# Binder mutations against Helicobacter 5-formyltetrahydrofolate cyclo-ligase

The target is 5-formyltetrahydrofolate cyclo-ligase from Helicobacter.

Target sequence: MLVFAMDKIQFRALCKRILNKNRGWDIRDHKIITHLKGALQGKRSVLLFCPLPHEPNIKPLILWARRHKIKVFVPIIRHNLLEPTPYRLPLSKKLYNIYEPSPSLAVAKLDLALVPVLGIDGSGRRIGFGKGYYDTFFSRRKSTELVFVARKILRTKSLLGVKHDIVSTRCIDARTPNTYKRSIDAKYFHNYLDFLSFDSDFERLS

Starting minibinder sequence: MKKKELKKLYKKLLKEIEKENKEELKGKKYYPVGQVVKKDGKKYLKVFVGIEDEENYITPGFSKEVELN

Here is the predicted structure of the unmutated complex.
């Protein structure tokens, strides 16, 4: 087999193909939330995220964390920088349509942050959609535990990240050593067990 | 180029990759990807496979390109 070094464009394309297969709701999100509840045990303040369609729908985790008295922050982009902002209900339209100065507790210590990723390079560095907001913010915040999350985290041995990209020792996705058959009706999830069928992949070329 | 024409060409290249590398791909988890790329003002369809190992590392393999007209 000819071995080619994976370049960043190729790797992002592979990751996007896999993550965009089930945009929106995905049954695998339940498994991810279960693992994430374990990661949040004992944390006092955390950075979570308001999920995009290709990201795990962790809204139930946000609500769970607040019921368990964990202080939840979510990112907004202000002045081209990521700013952790206290999660407040109702939220979503203000974050999209109105830029307002709000009281910020952004200097509060964050015990843990969930960081959405496309994949991970050979040195453990995050590969994201390319803006680097998390990388910039956490380059100066070494005390926060970083947990990389995606519905499926692909890895490459190639070194694709830059020196300032964040590194995490903990990654959570929907993979499990346990069988899917015990918790999933196979009739409804044939494509979940299929390994990214060819026909769905071609839709991304248009 | 229409979506149907591009899909047919992608399937052709993928079948060629799979036929030419049947033994090496046997029993492996792999993910075909097609990309339209530009080189020197010309468009190409590039098809390659990502091959996943037991530790979920992906390596690229067995690419083919064809010029789009």
């Amino acid at each position: 087999m000819l071995v080619f070094a994976m370049d960043k464009i190729q790797f992002r394309a592979l990751c996007k193909r896999i993550l965009n297969k089930n945009r929106g709701w995905d049954i695998r999100d339940h498994k991810i939330i279960t693992h994430l509840k374990g990661a949040l045990q004992g944390k006092r303040s955390v950075l979570l995220f308001c999920p995009l369609p290709h990201e795990p729908n962790i809204k139930p985790l946000i609500l769970w964390a607040r019921r368990h008295k964990i202080k939840v922050f979510v990112p907004i982009i202000r002045h081209n920088l990521l700013e952790p902002t206290p999660y407040r209900l109702p939220l979503s339209k203000k974050l999209y349509n109105i830029y307002e100065p709000s009281p910020s507790l952004a200097v509060a210590k964050l015990d843990l942050a969930l960081v959405p990723v496309l994949g991970i390079d050979g040195s453990g560095r995050r590969i994201g959609f390319g803006k680097g907001y998390y990388d910039t913010f956490f380059s100066r915040r070494k005390s926060t535990e970083l947990v990389f999350v995606a519905r499926k985290i692909l890895r490459t041995k190639s070194l694709l990240g830059v020196k300032h990209d964040i590194v995490s020792t903990r990654c959570i996705d929907a993979r499990t050593p346990n069988t899917y058959k015990r918790s999933i009706d196979a009739k409804y999830f044939h494509n979940y067990l299929d390994f990214l069928s060819f026909d769905s992949d071609f839709e991304r070329l248009s | 180029m229409k979506k149907k024409e591009l899909k047919k060409l992608y399937k052709k290249l993928l079948k060629e990759i799979e036929k030419e590398n049947k033994e090496e791909l046997k029993g492996k988890k792999y993910y075909p990807v097609g990309q339209v790329v530009k080189k020197d003002g010309k468009k190409y369809l590039k098809v390659f496979v990502g091959i996943e190992d037991e530790e979920n590392y992906i390596t690229p393999g067995f690419s083919k390109e064809v010029e789009l007209n």

All structures and effects on binding are computed rather than measured, reflecting how favorably each predicted interface is rated.

## Trial 1: K7E/E24Q/K29T/G34S

The binder mutations K7E/E24Q/K29T/G34S leave predicted binding about the same, so the starting design remains the incumbent. Binder position 24 loses its hydrogen bond to the backbone of target M1, while T29 meets target Y180, and E7 and S34 only graze the target. The pose shifts, and the new contacts may simply offset those lost.

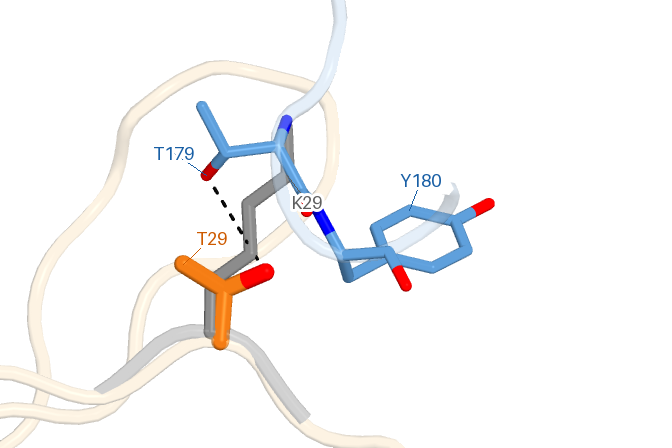
K29T near target T179 and Y180, with the old binder laid onto the new pose, the old side chain gray, the new one orange and target residues blue. The close-ups each come from a single predicted structure, whose polar contacts are dashed; the text counts only contacts that most of the models share.

## Trial 2: G61A

G61A gives a large predicted gain and becomes the incumbent. The glycine, in the binder's third strand, has no steady target contact, whereas alanine rests its methyl group on target V3. In the shifted pose, binder K46 and F48 reach target F4, and binder I58 reaches target L14. The added nonpolar contact probably helps, and alanine may also steady the strand, being less flexible than glycine.

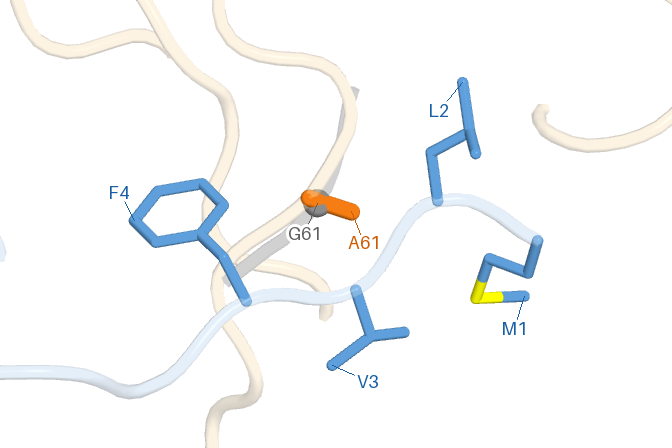
G61A beside target M1, L2, V3 and F4.

## Trial 3: E24Q/N56D/Y57D/A61L

A large predicted loss follows E24Q/N56D/Y57D/A61L, and the set is discarded. The variant cannot be placed reliably on the target. In the incumbent, binder Y57 lies across target R155, T156 and K157, a broad contact that aspartate is unlikely to reproduce. Leucine may also crowd the spot that binder A61 occupies against target V3, but no single mutation can be blamed.

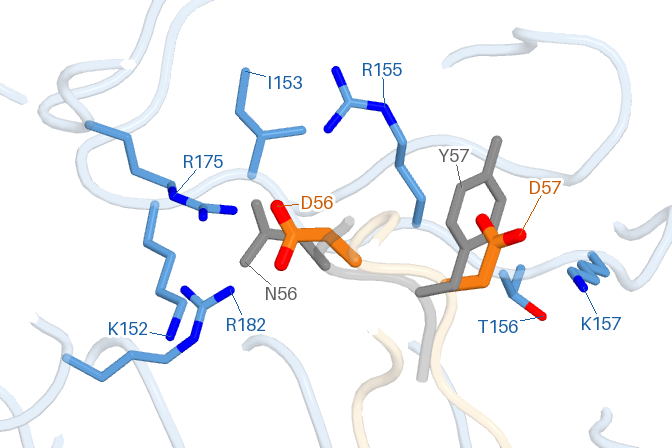
N56D/Y57D laid onto the earlier pose, near target R155, T156, K157 and R175.

## Trial 4: Y31H

Y31H is a predicted gain and is carried forward. Both rings, on the binder's first strand, lie against target I18, but the hydrogen bond moves from target K152 to target K21. As the pose adjusts, binder N56 adds a hydrogen bond to the backbone of target I153 and a contact with target L154. The smaller polar ring may let the binder settle more favorably.

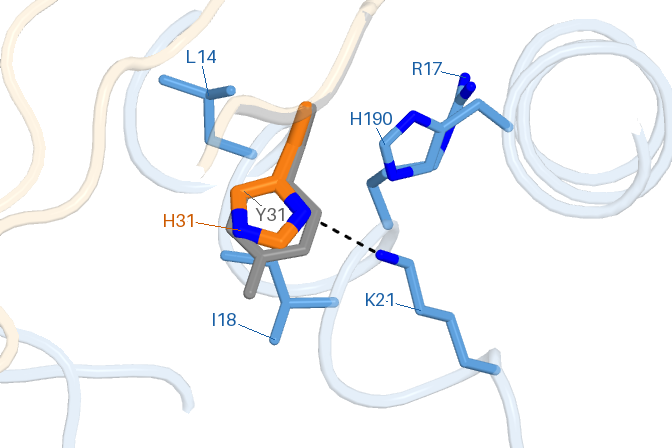
Y31H near target I18 and K21, with the old binder laid onto the new pose.

## Trial 5: P32A/K43E/E52L

Together, P32A/K43E/E52L bring a predicted gain and enter the incumbent. Binder position 52, on the second strand, trades a salt bridge with target K152 for light contact with target I18, K152 and L154. Binder A32 brushes target L14 and R17, without the backbone hydrogen bond that proline makes to the latter. Position 43 has no steady contact in either form, and the hydrogen bonds gained in trial 4 disappear.

The contacts alone do not explain the result. Alanine may suit a strand better than proline, and leucine may suit its partly nonpolar surroundings, but neither effect is isolated.

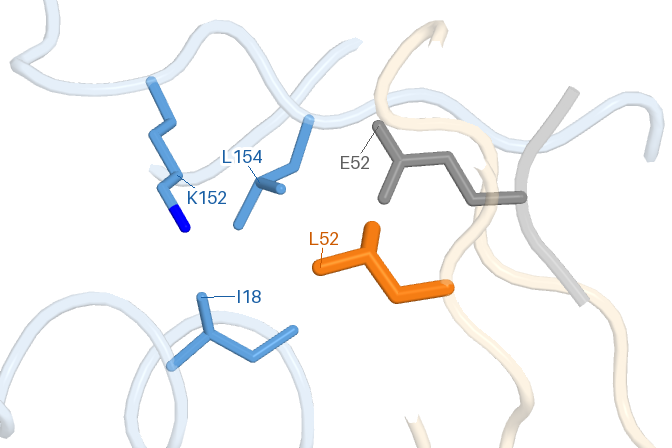
E52L beside target I18, K152 and L154.

## Trial 6: H31L/A32F/K46I

H31L/A32F/K46I produces a large predicted loss and is not kept. No dependable pose emerges. In the incumbent, binder H31 sits against target I18 and K21, binder A32 is close to target L14 and R17, and binder K46 grazes target Q10. Phenylalanine may be too bulky at position 32, although removing the polar side chains at 31 and 46 could also matter.

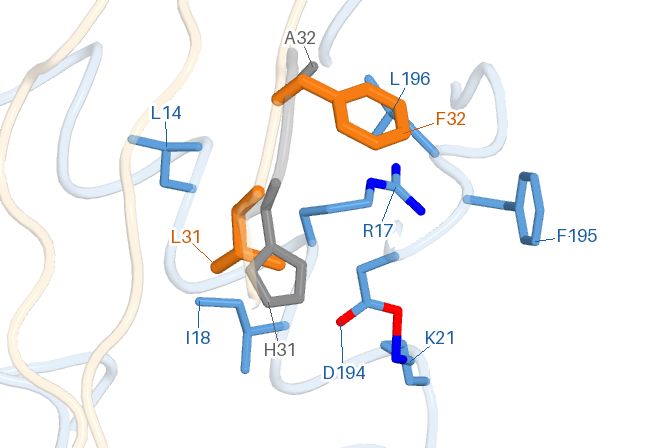
H31L/A32F laid onto the earlier pose, near target L14, R17, I18 and K21.

## Trial 7: S63A

With S63A, predicted binding is essentially unchanged, and the incumbent keeps serine. Either side chain on the third strand rests against target F4, suggesting that the hydroxyl contributes little.

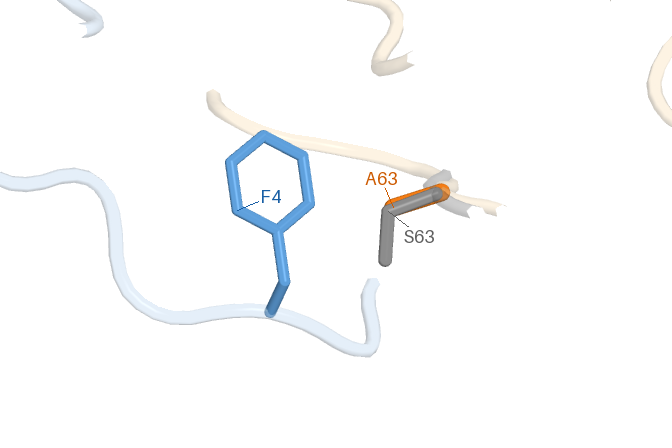
S63A beside target F4.

## Trial 8: K2S

K2S is neutral in the prediction and is not adopted. Neither lysine nor serine in this loop at the binder's N-terminus engages the target steadily, which is consistent with the lack of effect.

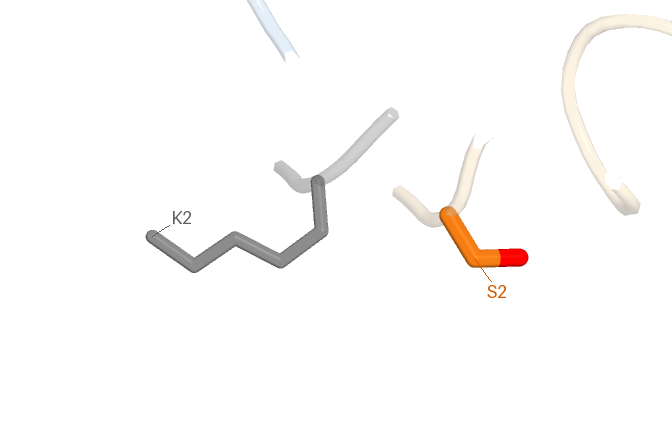
K2S, with no target residue close enough to be drawn.

## Trial 9: A32V

A32V results in a predicted loss, so alanine stays. Valine keeps the light contact with target R17 but not that with target L14, and in the shifted pose binder Q35 loses its hydrogen bond to target Q10. A branched side chain may displace the first strand. A preference for a small residue here would also fit trials 5 and 6.

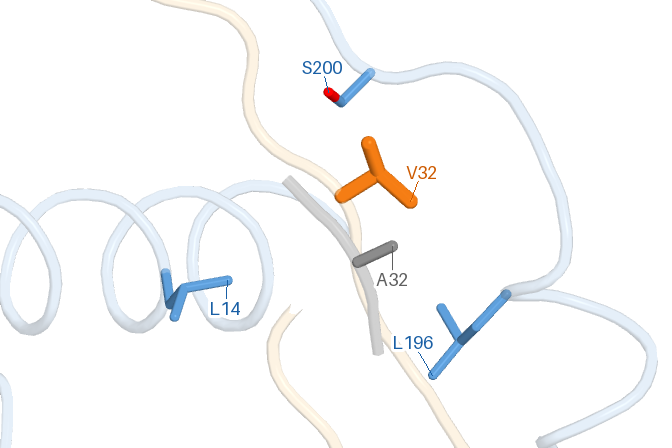
A32V near target L14, L196 and S200.

## Trial 10: K26H/K29V/G34M/F48L

Predicted binding holds level with K26H/K29V/G34M/F48L, and the incumbent stands. Binder F48 contacts target F4, Q10 and L14, of which leucine retains only Q10. Meanwhile, binder M34 reaches target F198, and K29V removes a positive charge close to target K152. Binder position 26 stays out of steady contact. These changes may compensate for the loss of the aromatic ring.

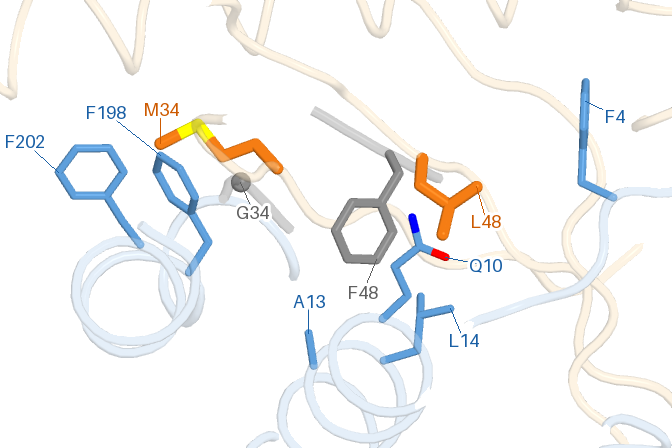
F48L/G34M near target F4, Q10, L14 and F198.

## Trial 11: E24I/L25H/G27W

The outcome of E24I/L25H/G27W is a predicted loss, and the set is dropped. None of these positions, in the binder's helix and the following loop, holds a target contact before or after. The pose shifts, with binder Q35 losing its hydrogen bond to target Q10 and the backbone of binder E54 gaining one to target R175. The effect is probably indirect, perhaps through the binder's own fold.

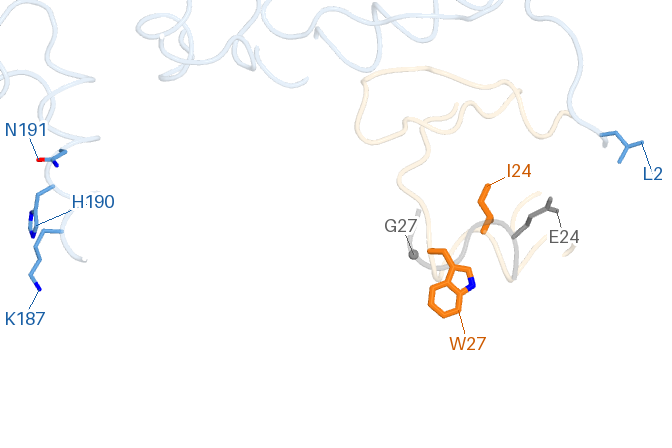
G27W/E24I near target L2, K187, H190 and N191.

## Trial 12: L6M

L6M makes no appreciable difference to predicted binding, and leucine is retained. The mutation exchanges similar nonpolar side chains in the binder's helix, neither in steady contact with the target.

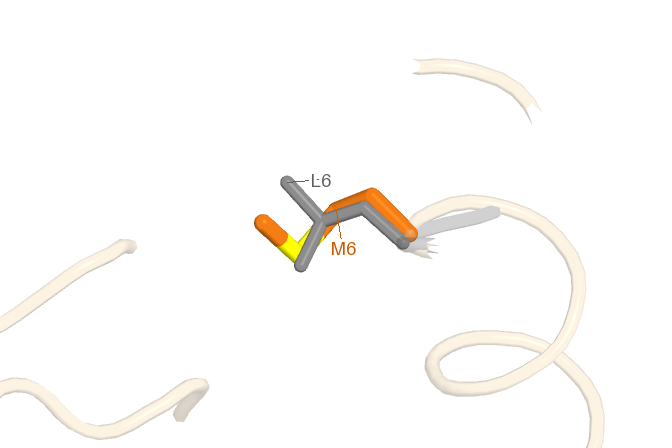
L6M, with the old binder laid onto the new pose and no target residue near enough to draw.

## Trial 13: F62V

F62V yields neither a predicted gain nor a loss and is left out. On the third strand, phenylalanine skims target M1, L2 and F4, while valine skims only the last. These glancing contacts appear to matter little.

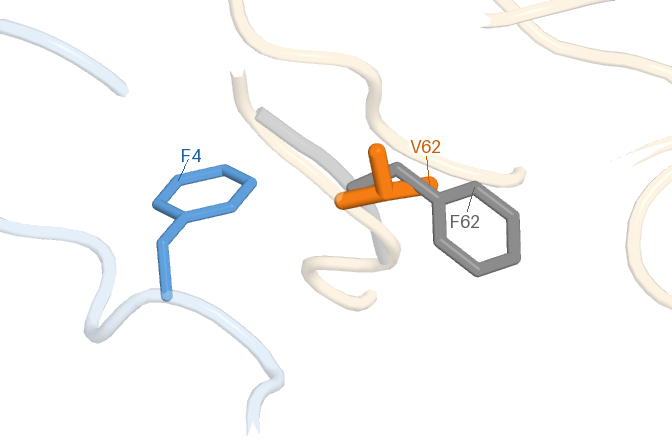
F62V near target F4, with the old binder laid onto the new pose.

## Trial 14: K29D/V33D/Q35R/K46Q

A predicted gain makes K29D/V33D/Q35R/K46Q the new incumbent. Binder D33 gives up valine's contact with target L14 but stays against target A13 and R17, forming a salt bridge with the arginine. Binder R35 forms a salt bridge with target D7 and lies along target Q10, whose hydrogen bond passes from binder position 35 to Q46. K29D removes the like charge near target K152.

Elsewhere, binder H31 regains its hydrogen bond to target K21, binder F48 reaches target A13, and binder L52 settles against target L154. Better charge matching is a plausible cause, though the credit belongs to the set.

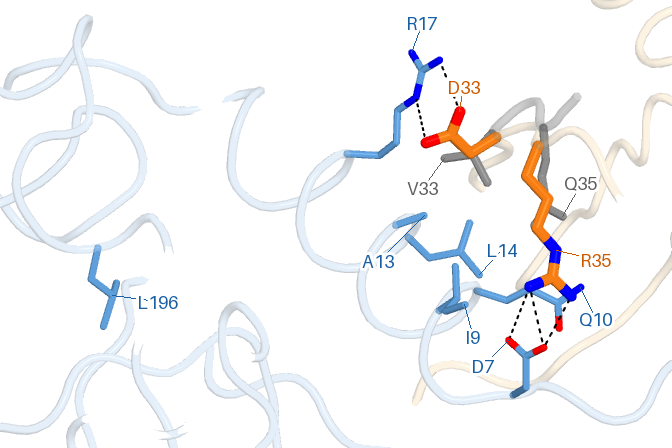
V33D/Q35R near target D7, Q10, A13 and R17.

## Trial 15: L52W/E55Q/P60I/A61Y

L52W/E55Q/P60I/A61Y incurs a large predicted loss and is rejected. The variant's placement is too uncertain to assign contacts. In the incumbent, binder L52 lies against target I18 and L154, and binder P60 against target F4 and M6. Binder A61 skims target L2, V3 and F4, and binder E55 skims target R155 and R175. Large aromatics at 52 and 61 may not fit, and replacing proline may alter the strand, but these causes cannot be separated.

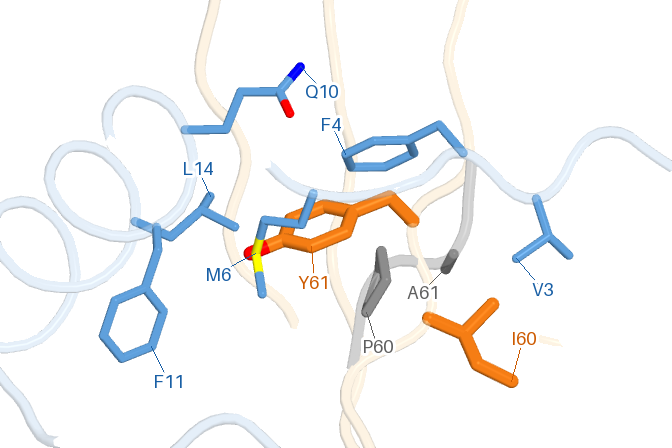
A61Y/P60I laid onto the earlier pose, near target V3, F4 and M6.

## Trial 16: E24Q/D33A/S63A

Little changes in predicted binding with E24Q/D33A/S63A, so the incumbent is retained. Binder A33 keeps the contact with target A13 but loses the salt bridge to target R17, while binder R35 gains contact with target I9. Binder position 63 still meets target F4, and 24 remains unengaged. The salt bridge therefore seems dispensable, and is unlikely to explain trial 14 alone.

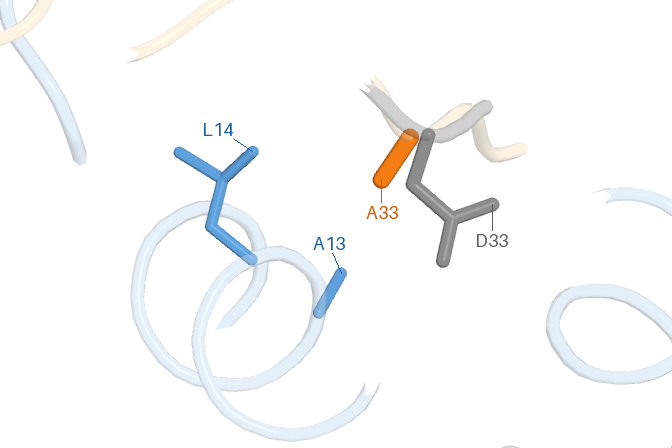
D33A near target A13 and L14, with the old binder laid onto the new pose.

## Trial 17: Q46T/F48W/N56D

Q46T/F48W/N56D is predicted to bind about as well as the incumbent and is not adopted. Binder T46 loses the hydrogen bond to target Q10, while binder W48 bonds to that residue's backbone and still covers target F4 and L14. Binder D56 preserves the backbone pairing with target R155 and forms a salt bridge with target R175, but approaches the like charge of target D173. These effects may cancel. The tolerance of N56D here suggests that it is not the sole cause of the predicted loss in trial 3.

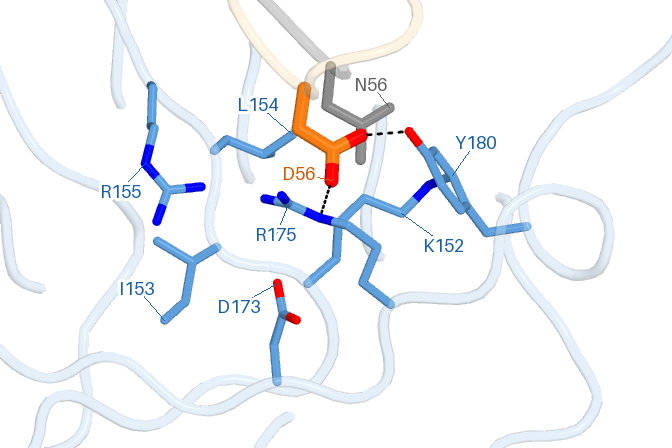
N56D near target R155, D173 and R175.

## The final design

The best design is that of trial 14, a large predicted gain over the start, with a confidently modelled interface. It carries K29D/Y31H/P32A/V33D/Q35R/K43E/K46Q/E52L/G61A.

Final sequence: MKKKELKKLYKKLLKEIEKENKEELKGKDYHADGRVVKKDGKEYLQVFVGILDEENYITPAFSKEVELN

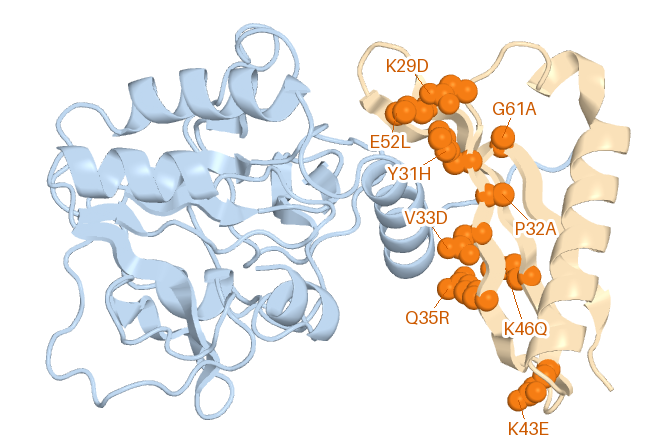
The whole final complex, with the target pale blue, the binder pale orange and side chains that differ from the start as orange spheres.

## What the target wants from a binder

The predictions favor a third strand that pairs with the backbone of target R155 through binder positions 56 and 58. In the best design, aromatic binder Y57 covers target R155 to K157, and nonpolar binder I58 meets target F11, L14, I18 and L154. Binder P60 rests on target F4 and M6. Alanine at binder position 61 gives the largest predicted gain traced to one mutation.

Along the target's first helix, the predictions favor a compact polar ring at binder position 31, a small residue at 32 and a nonpolar one at 48, where leucine and tryptophan are tolerated alongside other mutations. Leucine at 52, arginine at 35 facing target D7, and glutamine at 46 facing target Q10 are supported as parts of favorable sets. Binder position 33 accepts aspartate or alanine.

The predictions argue against enlarging binder A32. They also disfavor combinations that put bulky residues at 52 or 61, replace binder Y57 or P60, or remodel the end of the binder's helix and its adjoining loop, as E24I/L25H/G27W does.